# A nanobody against a yippee-like protein, residue by residue

The target was a yippee-like protein from flowering plants (Mesangiospermae), or possibly one domain of it. The site was made mostly of loops, bordered by strand and helix residues.

Target sequence: MAAELVGPRLYSCHNCRNHVALHDDIISKAFQGRNGRAFLFSHAMNVVVGPKEDRHLLTGLHTVADIYCSDCREVLGWKYERAFEASQKYKEGKFIFEKSKIAKENW

Starting nanobody sequence: EVQLVESGGGLVQPGGSLTLSCAASGFSVSFYTMAWYRQAPGKKRELVAFIDPVDITNYMDSVKGRFTISRDNAKNSVYLQMNSLRAEDTAVYYCAAELADGRRVSWGQGTLVTVSS

Modelled complex:
């Protein structure tokens, strides 16, 4: 029987299984986008950040950018580049991954 | 069908209190930014308060310390506790919901608050 390797709990791109996020980096599971549930993460790996766009949210002006899987270019969610309201600064530099676009990797 | 139904408005004297309720159906309030707006006759609609999905709240300056927004996920409802009411708080109050990507989902029909001696 091979020894079981213990590593971080990973999320992968639903399309190509590229590793994109760690379970331990979830800040909140309380978000929802148009395509269903979405999780806010403190970090992302193996993503490409797209063009910045300004959005006028109820919570004030935000600058966001879609994020893409670095391997297959599937859109996985978005990054909050800036949040102009003080109460929303916790989002800056953080990543939304849509739940339907990621999968647990072997856990 | 997505609906927001406001209630709890009424006539109150200056210095009084009211609790407004916003009951949601067709979606869960726990995953949305929920907000209260108000509009007085002949005035622009203004954002009064919001509560975001991680329970961070914000208030317009003139209501800070007097109003409290809260969310009850079990009752799928949002509340606005209004204390120390003033004549300038007289307005129709509306509940609104927004997705994380910024798309507005729904508006309520409003509930009238009148602050008058």
């Amino acid at each position: 029987m091979a020894a079981e390797l213990v590593g971080p709990r990973l999320y992968s791109c639903h399309n190509c299984r590229n590793h994109v996020a760690l379970h331990d980096d979830i800040i909140s599971k309380a978000f929802q986008g148009r395509n269903g549930r979405a999780f806010l993460f403190s970090h992302a790996m193996n993503v490409v950040v797209g063009p910045k766009e300004d959005r006028h949210l109820l919570t004030g002006l935000h600058t966001v950018a879609d994020i893409y899987c670095s391997d297959c270019r599937e859109v996985l969610g978005w990054k909050y580049e800036r949040a102009f309201e003080a109460s929303q600064k916790y989002k800056e530099g953080k990543f939304i991954f849509e739940k339907s676009k990621i999968a647990k990797e072997n856990w | 069908e997505v609906q927001l139904v406001e209630s709890g408005g009424g006539l109150v004297q200056p210095g009084g209190s009211l609790t407004l309720s916003c009951a949601a159906s067709g979606f869960s309030v726990s995953f949305y930014t929920m907000a209260w707006y108000r509009q007085a006759p002949g005035k622009k609609r203004e954002l009064v308060a919001f509560i975001d999905p991680v329970d961070i709240t914000n208030y317009m300056d003139s209501v800070k310390g007097r109003f409290t927004i809260s969310r009850d996920n079990a009752k799928n409802s949002v509340y606005l506790q209004m204390n120390s009411l003033r004549a300038e708080d007289t307005a129709v109050y509306y509940c609104a919901a927004e997705l994380a990507d910024g798309r507005r989902v729904s508006w309520g029909q409003g509930t009238l608050v009148t602050v008058s001696s």

Numbering runs sequentially along each chain rather than by an antibody scheme. One target loop presented A30, F31, Q32 and the positively charged R34 and R37. Another offered the more hydrophobic L57, L58 and T59. Strands contributed R55 and W78, and a helix contributed S87, Q88 and Y90.

Each round made one replacement in the working design, the best nanobody up to that point. The structures and binding effects described here may be plausible, but all were computed and none measured.

## Round 1: G102W

G102W, in CDR3, was inferior by the score to the starting design. Glycine had only grazed target L57, and the tryptophan variant could not be placed reliably on the target. The loop may have needed glycine's backbone freedom or lacked room for a large ring. G102 stayed.

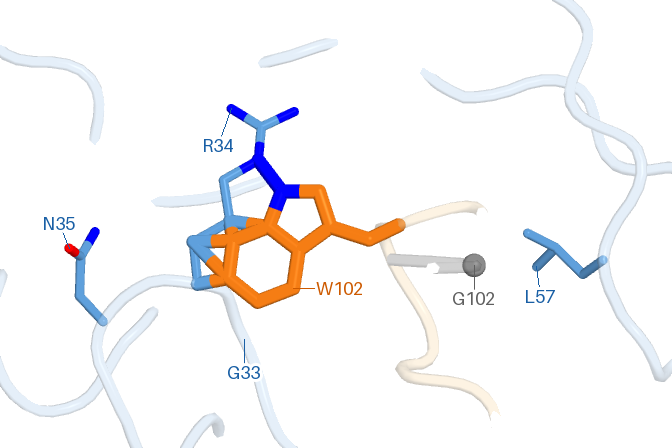
G102W beside target G33, R34, N35 and L57, with the old side chain gray, the new one orange and target residues blue. Throughout, dashed lines are the polar contacts of just the one model drawn; some don't hold up in repeat predictions, and the text doesn't count them.

## Round 2: F31M

The calculation disfavored F31M in CDR1. The binder's phenylalanine had rested against target A30, Q32 and R37, whereas methionine gave no trustworthy model of the complex. Methionine is also hydrophobic but is flexible and has no flat face, so hydrophobicity alone was probably not enough here. The replacement was dropped.

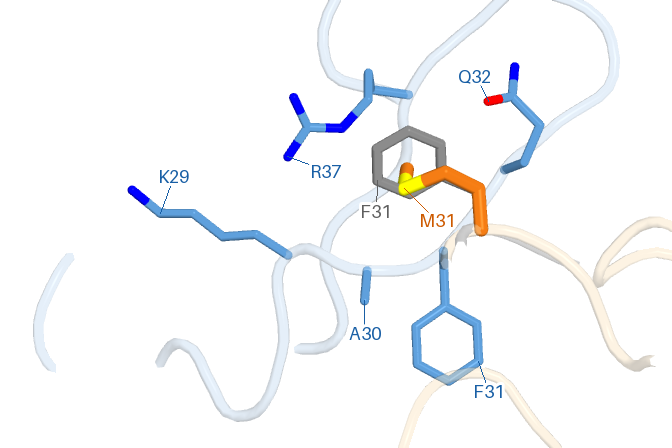
Binder F31M near target K29, A30, F31, Q32 and R37.

## Round 3: D52Y

With D52Y in CDR2, the nanobody was expected to be a weaker binder. Aspartate had hydrogen-bonded to Q88 and Y90 on the target helix. The variant's placement was uncertain, but a bulky tyrosine seemed unlikely to reproduce the geometry of a short carboxylate accepting those bonds. The working design kept D52.

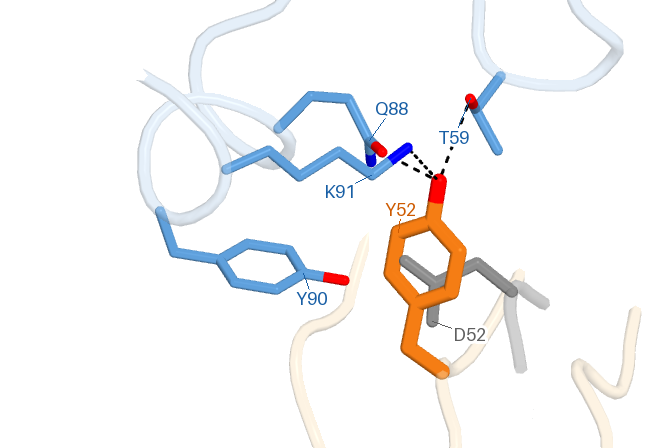
D52Y among target T59, Q88, Y90 and K91.

## Round 4: F31E

F31E was expected to hurt binding and was set aside. It removed the ring that had lain against target A30, Q32 and R37, and no dependable arrangement of the complex emerged. Glutamate might have seemed a natural partner for R37, but any attraction apparently failed to repay the lost packing or the cost of stripping water from a charge.

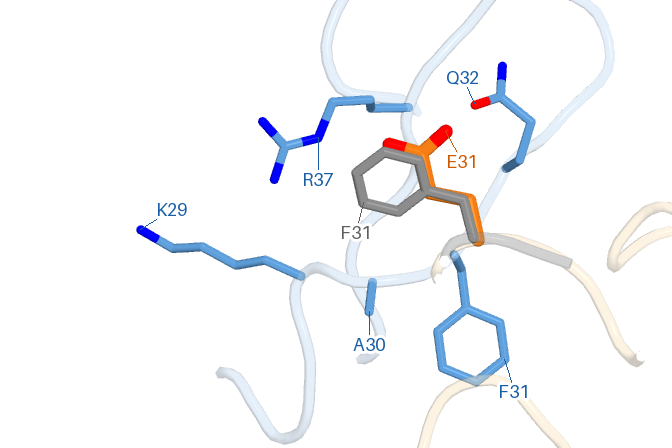
Binder F31E with target K29 through Q32 and R37.

## Round 5: I56Y

By the score, the CDR2 replacement I56Y was inferior, so isoleucine remained. It had touched target S87 and Y90, while the contacts of tyrosine could not be established with confidence. A compact, branched side chain may have fitted this helical surface better than a long aromatic one.

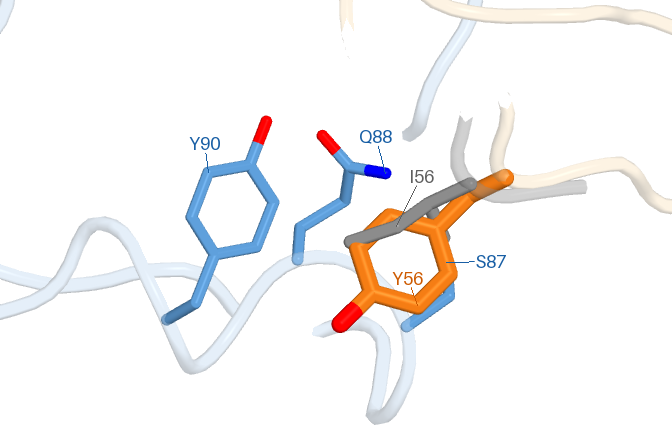
I56Y next to target S87, Q88 and Y90.

## Round 6: F31R

F31R left the score about unchanged. Arginine kept the contacts with target Q32 and R37 and lost that with A30, while its backbone hydrogen-bonded to the backbone of Q32. Elsewhere, binder D101 gained a salt bridge to target R34.

These gains may have offset placing a positive charge near R37. Arginine's flat guanidinium group might also have imitated a ring as methionine and glutamate could not. With no clear advantage to the change, binder F31 stayed.

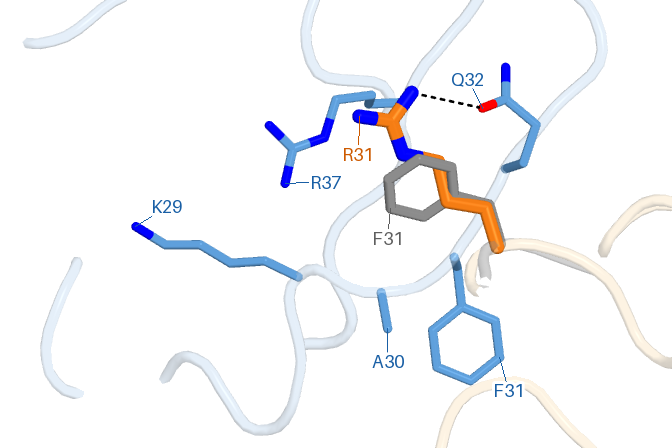
Binder F31R alongside target A30, Q32 and R37 and their neighbors.

## Round 7: Y32T

The calculation was essentially indifferent to Y32T in CDR1. Tyrosine had packed against target Q32, which the shorter threonine hardly reached. Binder D101 gained a salt bridge to target R55, and binder V105 met target L58. In exchange, binder L99 lost target Q32 and G33, and binder A100 lost target F31. The shifts appeared to cancel, and the starting sequence remained the working design.

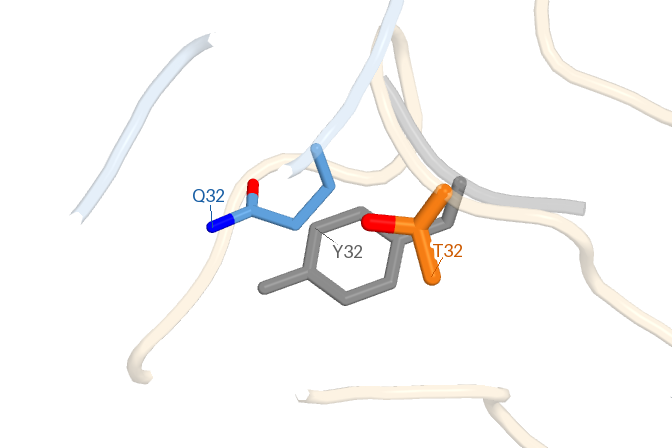
Binder Y32T opposite target Q32.

## Round 8: R103Y

The modelled interface improved greatly with R103Y in CDR3, and this variant became the working design. Arginine had lain against target R34, bringing like charges together. Tyrosine kept the contact without the charge. Nearby, binder D101 settled against target G33 and R34 and hydrogen-bonded to the R34 backbone.

Relief of repulsion probably contributed, and an aromatic ring is also a good general partner for arginine.

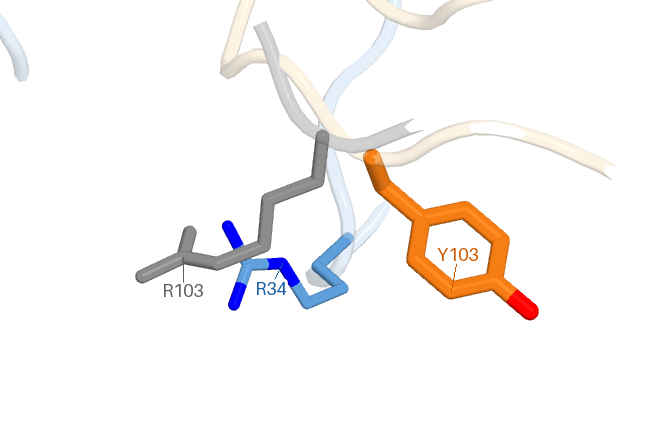
R103Y beside target R34.

## Round 9: Y32H

Y32H was disfavored relative to the new working design and was not kept. Tyrosine by now only brushed target Q32, and histidine made fuller contact. Binder D101 gained a backbone hydrogen bond with target Q32, a salt bridge to R55 and contact with L57. However, binder A100 lost its own backbone bond to Q32, and binder L99 left target Q32 and G33.

The rearrangement of CDR3 may have cost more than the closer local fit supplied.

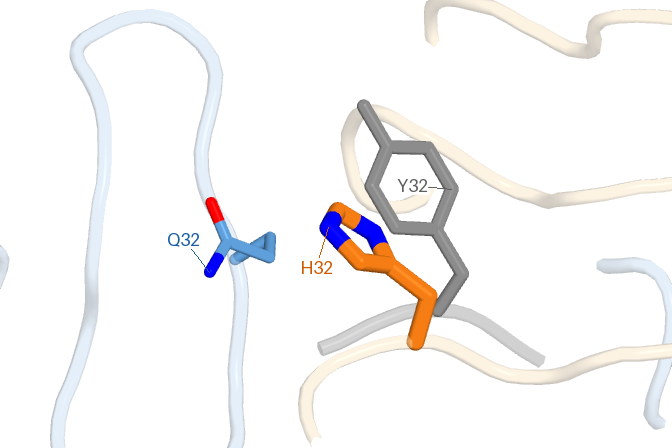
Binder Y32H with target Q32.

## Round 10: Y103L

Y103L was expected to give a weaker binder, and tyrosine was retained. Both side chains touched target R34, so the contacts alone did not explain the difference. Because leucine is also neutral, the comparison suggested that tyrosine did more than remove a charge, perhaps through a cation–π interaction with the arginine.

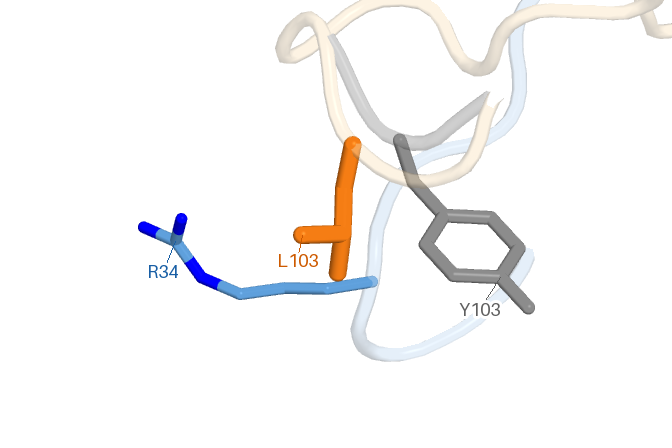
Y103L next to target R34.

## Round 11: D101P

D101P in CDR3 was superior by the score and was carried forward. Aspartate had contacted target G33, R34 and W78, with a salt bridge to R34 and a hydrogen bond to its backbone. Proline instead lay against target Q32, L57 and W78.

Binder Y32 now packed against target Q32 and hydrogen-bonded to it, and binder F31 traded its packing on Q32 for a hydrogen bond through its backbone. Binder L99 lost target Q32 and G33. Proline's nonpolar ring and restricted backbone may have suited this patch well enough to outweigh a salt bridge.

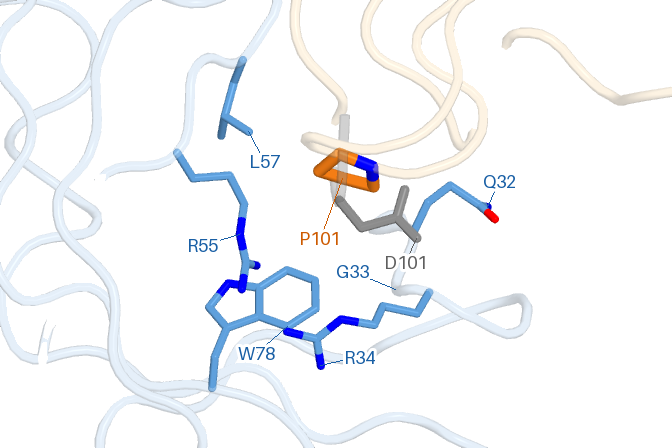
D101P amid target Q32, G33, R34, R55, L57 and W78.

## Round 12: Y32H

Made on the D101P+R103Y background, Y32H was strongly favored by the calculation and joined the working design. Histidine and tyrosine both packed against target Q32 and hydrogen-bonded to it, so the contacts left the large gain unexplained.

The same replacement had been disfavored in round 9, and the backgrounds differed only at binder position 101. Proline may have arranged the loops so that the smaller ring fitted better. A verdict on a replacement thus depended on the sequence around it.

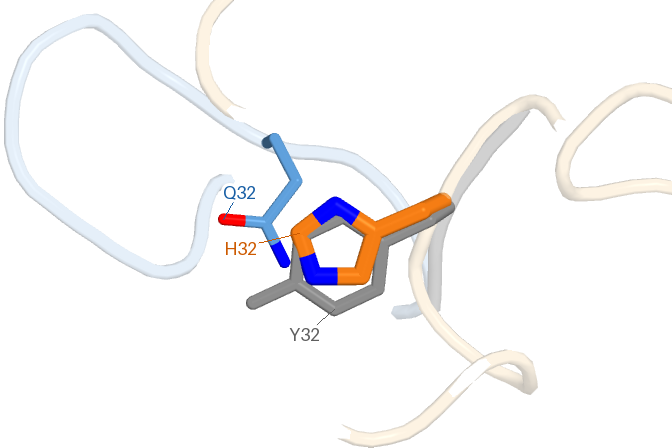
Binder Y32H facing target Q32.

## Round 13: F50M

The modelled interface deteriorated sharply with F50M in CDR2, which was rejected. Phenylalanine had spanned target T59 and Q88, whereas methionine reached only T59. Binder P53 also lost contact with target F31. The rigid ring probably bridged the target's loop and helix while helping to hold the rest of CDR2 in place.

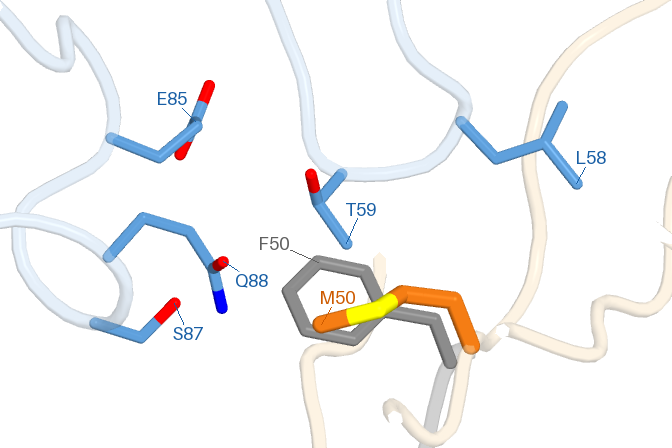
F50M with target L58, T59, E85, S87 and Q88.

## Round 14: E98W

E98W in CDR3 was expected to produce a much weaker binder and was discarded. Glutamate had lain against target L58 and hydrogen-bonded to its backbone. No reliable binding geometry was found with tryptophan. Although the neighboring leucine might have invited a hydrophobic partner, its backbone seemed to need a hydrogen-bond acceptor, which an indole ring does not provide.

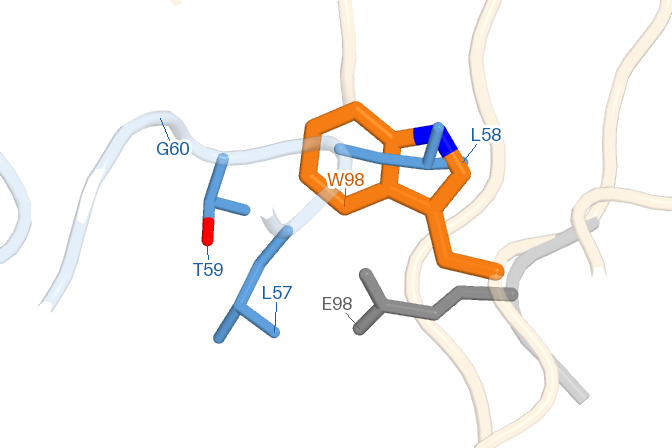
E98W laid onto the earlier design's pose, near target L57, L58, T59 and G60.

## Round 15: E98Y

E98Y was far inferior by the score. It too removed the carboxylate that bonded to the backbone of target L58, and it too left the complex uncertain. Tyrosine's hydroxyl can hydrogen-bond, but it sits at the end of a long, rigid ring. The two aromatic variants could not separate excess bulk from loss of the carboxylate, and E98 stayed.

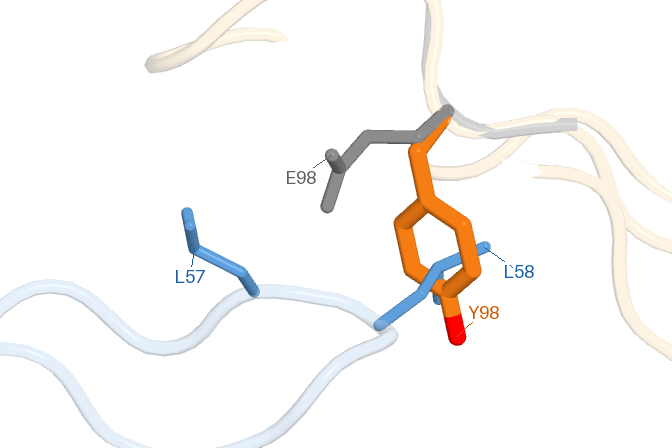
E98Y superimposed on the earlier design's pose, with target L57 and L58.

## Round 16: P101N

P101N was expected to hurt binding severely, so proline was kept. Of its contacts with target Q32, L57 and W78, asparagine preserved only W78. The backbone of binder F31 lost its bond to target Q32, binder F50 lost target Q88, and binder P53 lost target F31.

With aspartate and asparagine both ranked below proline, these distant losses supported the inference that rigidity here helped seat all three binder loops.

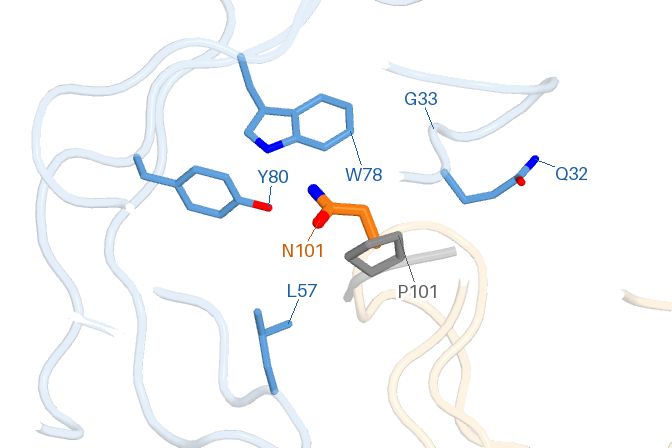
P101N among target Q32, G33, L57, W78 and Y80.

## Round 17: P53F

The calculation heavily disfavored P53F in CDR2, and it was not adopted. Proline had nestled against target A30 and F31, while the phenylalanine variant had no convincing placement. Either crowding by the larger ring or loss of proline's backbone constraint could have been responsible.

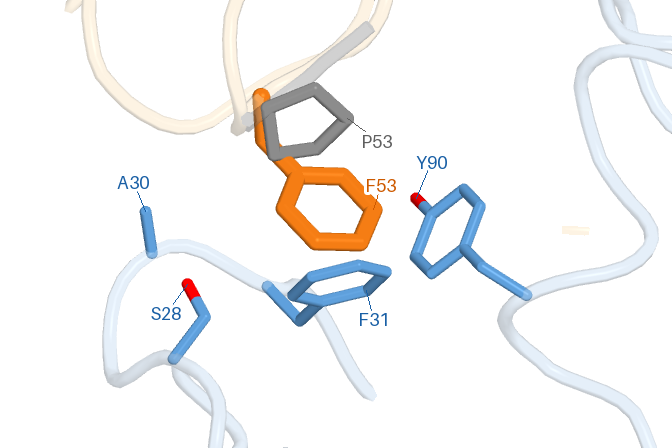
P53F overlaid on the earlier design's pose, beside target S28, A30, F31 and Y90.

## Round 18: P53S

P53S was about level with the working design by the score. Serine still touched target A30 and added a hydrogen bond to its backbone, but no longer met target F31. Binder D52 and V54 also lost their interactions with target Y90. Tolerance of serine suggested that small size mattered more here than rigidity. The working design retained proline.

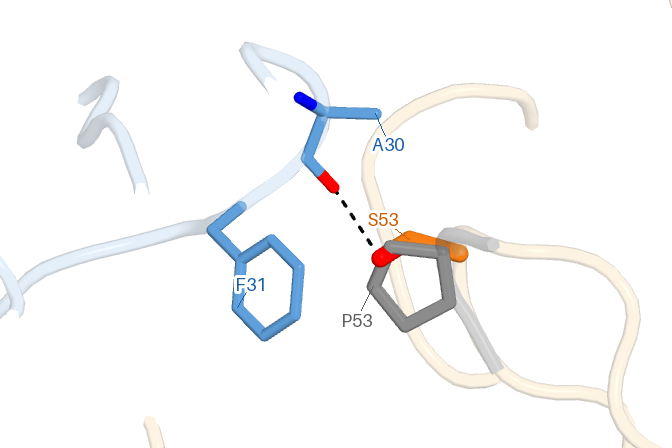
P53S beside target A30 and F31.

## The final design and what the target wanted

The best design overall was Y32H+D101P+R103Y, reached in round 12. It was far superior to the start by the score, and its interface was predicted with confidence.

Final nanobody sequence: EVQLVESGGGLVQPGGSLTLSCAASGFSVSFHTMAWYRQAPGKKRELVAFIDPVDITNYMDSVKGRFTISRDNAKNSVYLQMNSLRAEDTAVYYCAAELAPGYRVSWGQGTLVTVSS

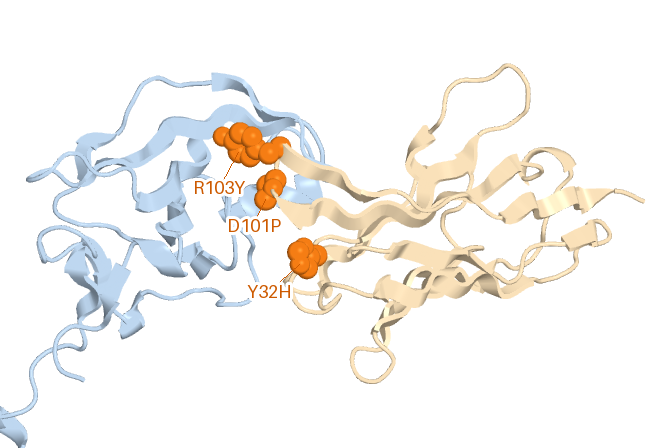
The whole final complex, with the target pale blue, the binder pale orange and the side chains of Y32H+D101P+R103Y as orange spheres.

Around the target's basic loop, the predictions favored a neutral aromatic at binder position 103, where tyrosine finally touched target R34 and R55 and hydrogen-bonded to R55. They favored proline at 101 against target Q32, L57 and W78. Histidine at binder position 32, bonded to target Q32, was preferred only with that proline present. Binder position 31 did best with a flat side-chain group, from phenylalanine or arginine.

Across the rest of the site, the predictions favored keeping binder E98 for the backbone of target L58, and binder D52 for target Q88 and Y90. They also preferred the aromatic F50 between target T59 and Q88, the compact I56 against target Y90, a small residue at 53 and glycine at 102. Binder T33 and Y37 touched target L58 but were never varied.

The calculations argued against large aromatics at binder positions 52, 53, 56, 98 and 102, methionine in place of the rings at 31 and 50, and glutamate at 31. They likewise disfavored aspartate or asparagine at 101, and leucine or a positively charged arginine at 103, opposite target R34.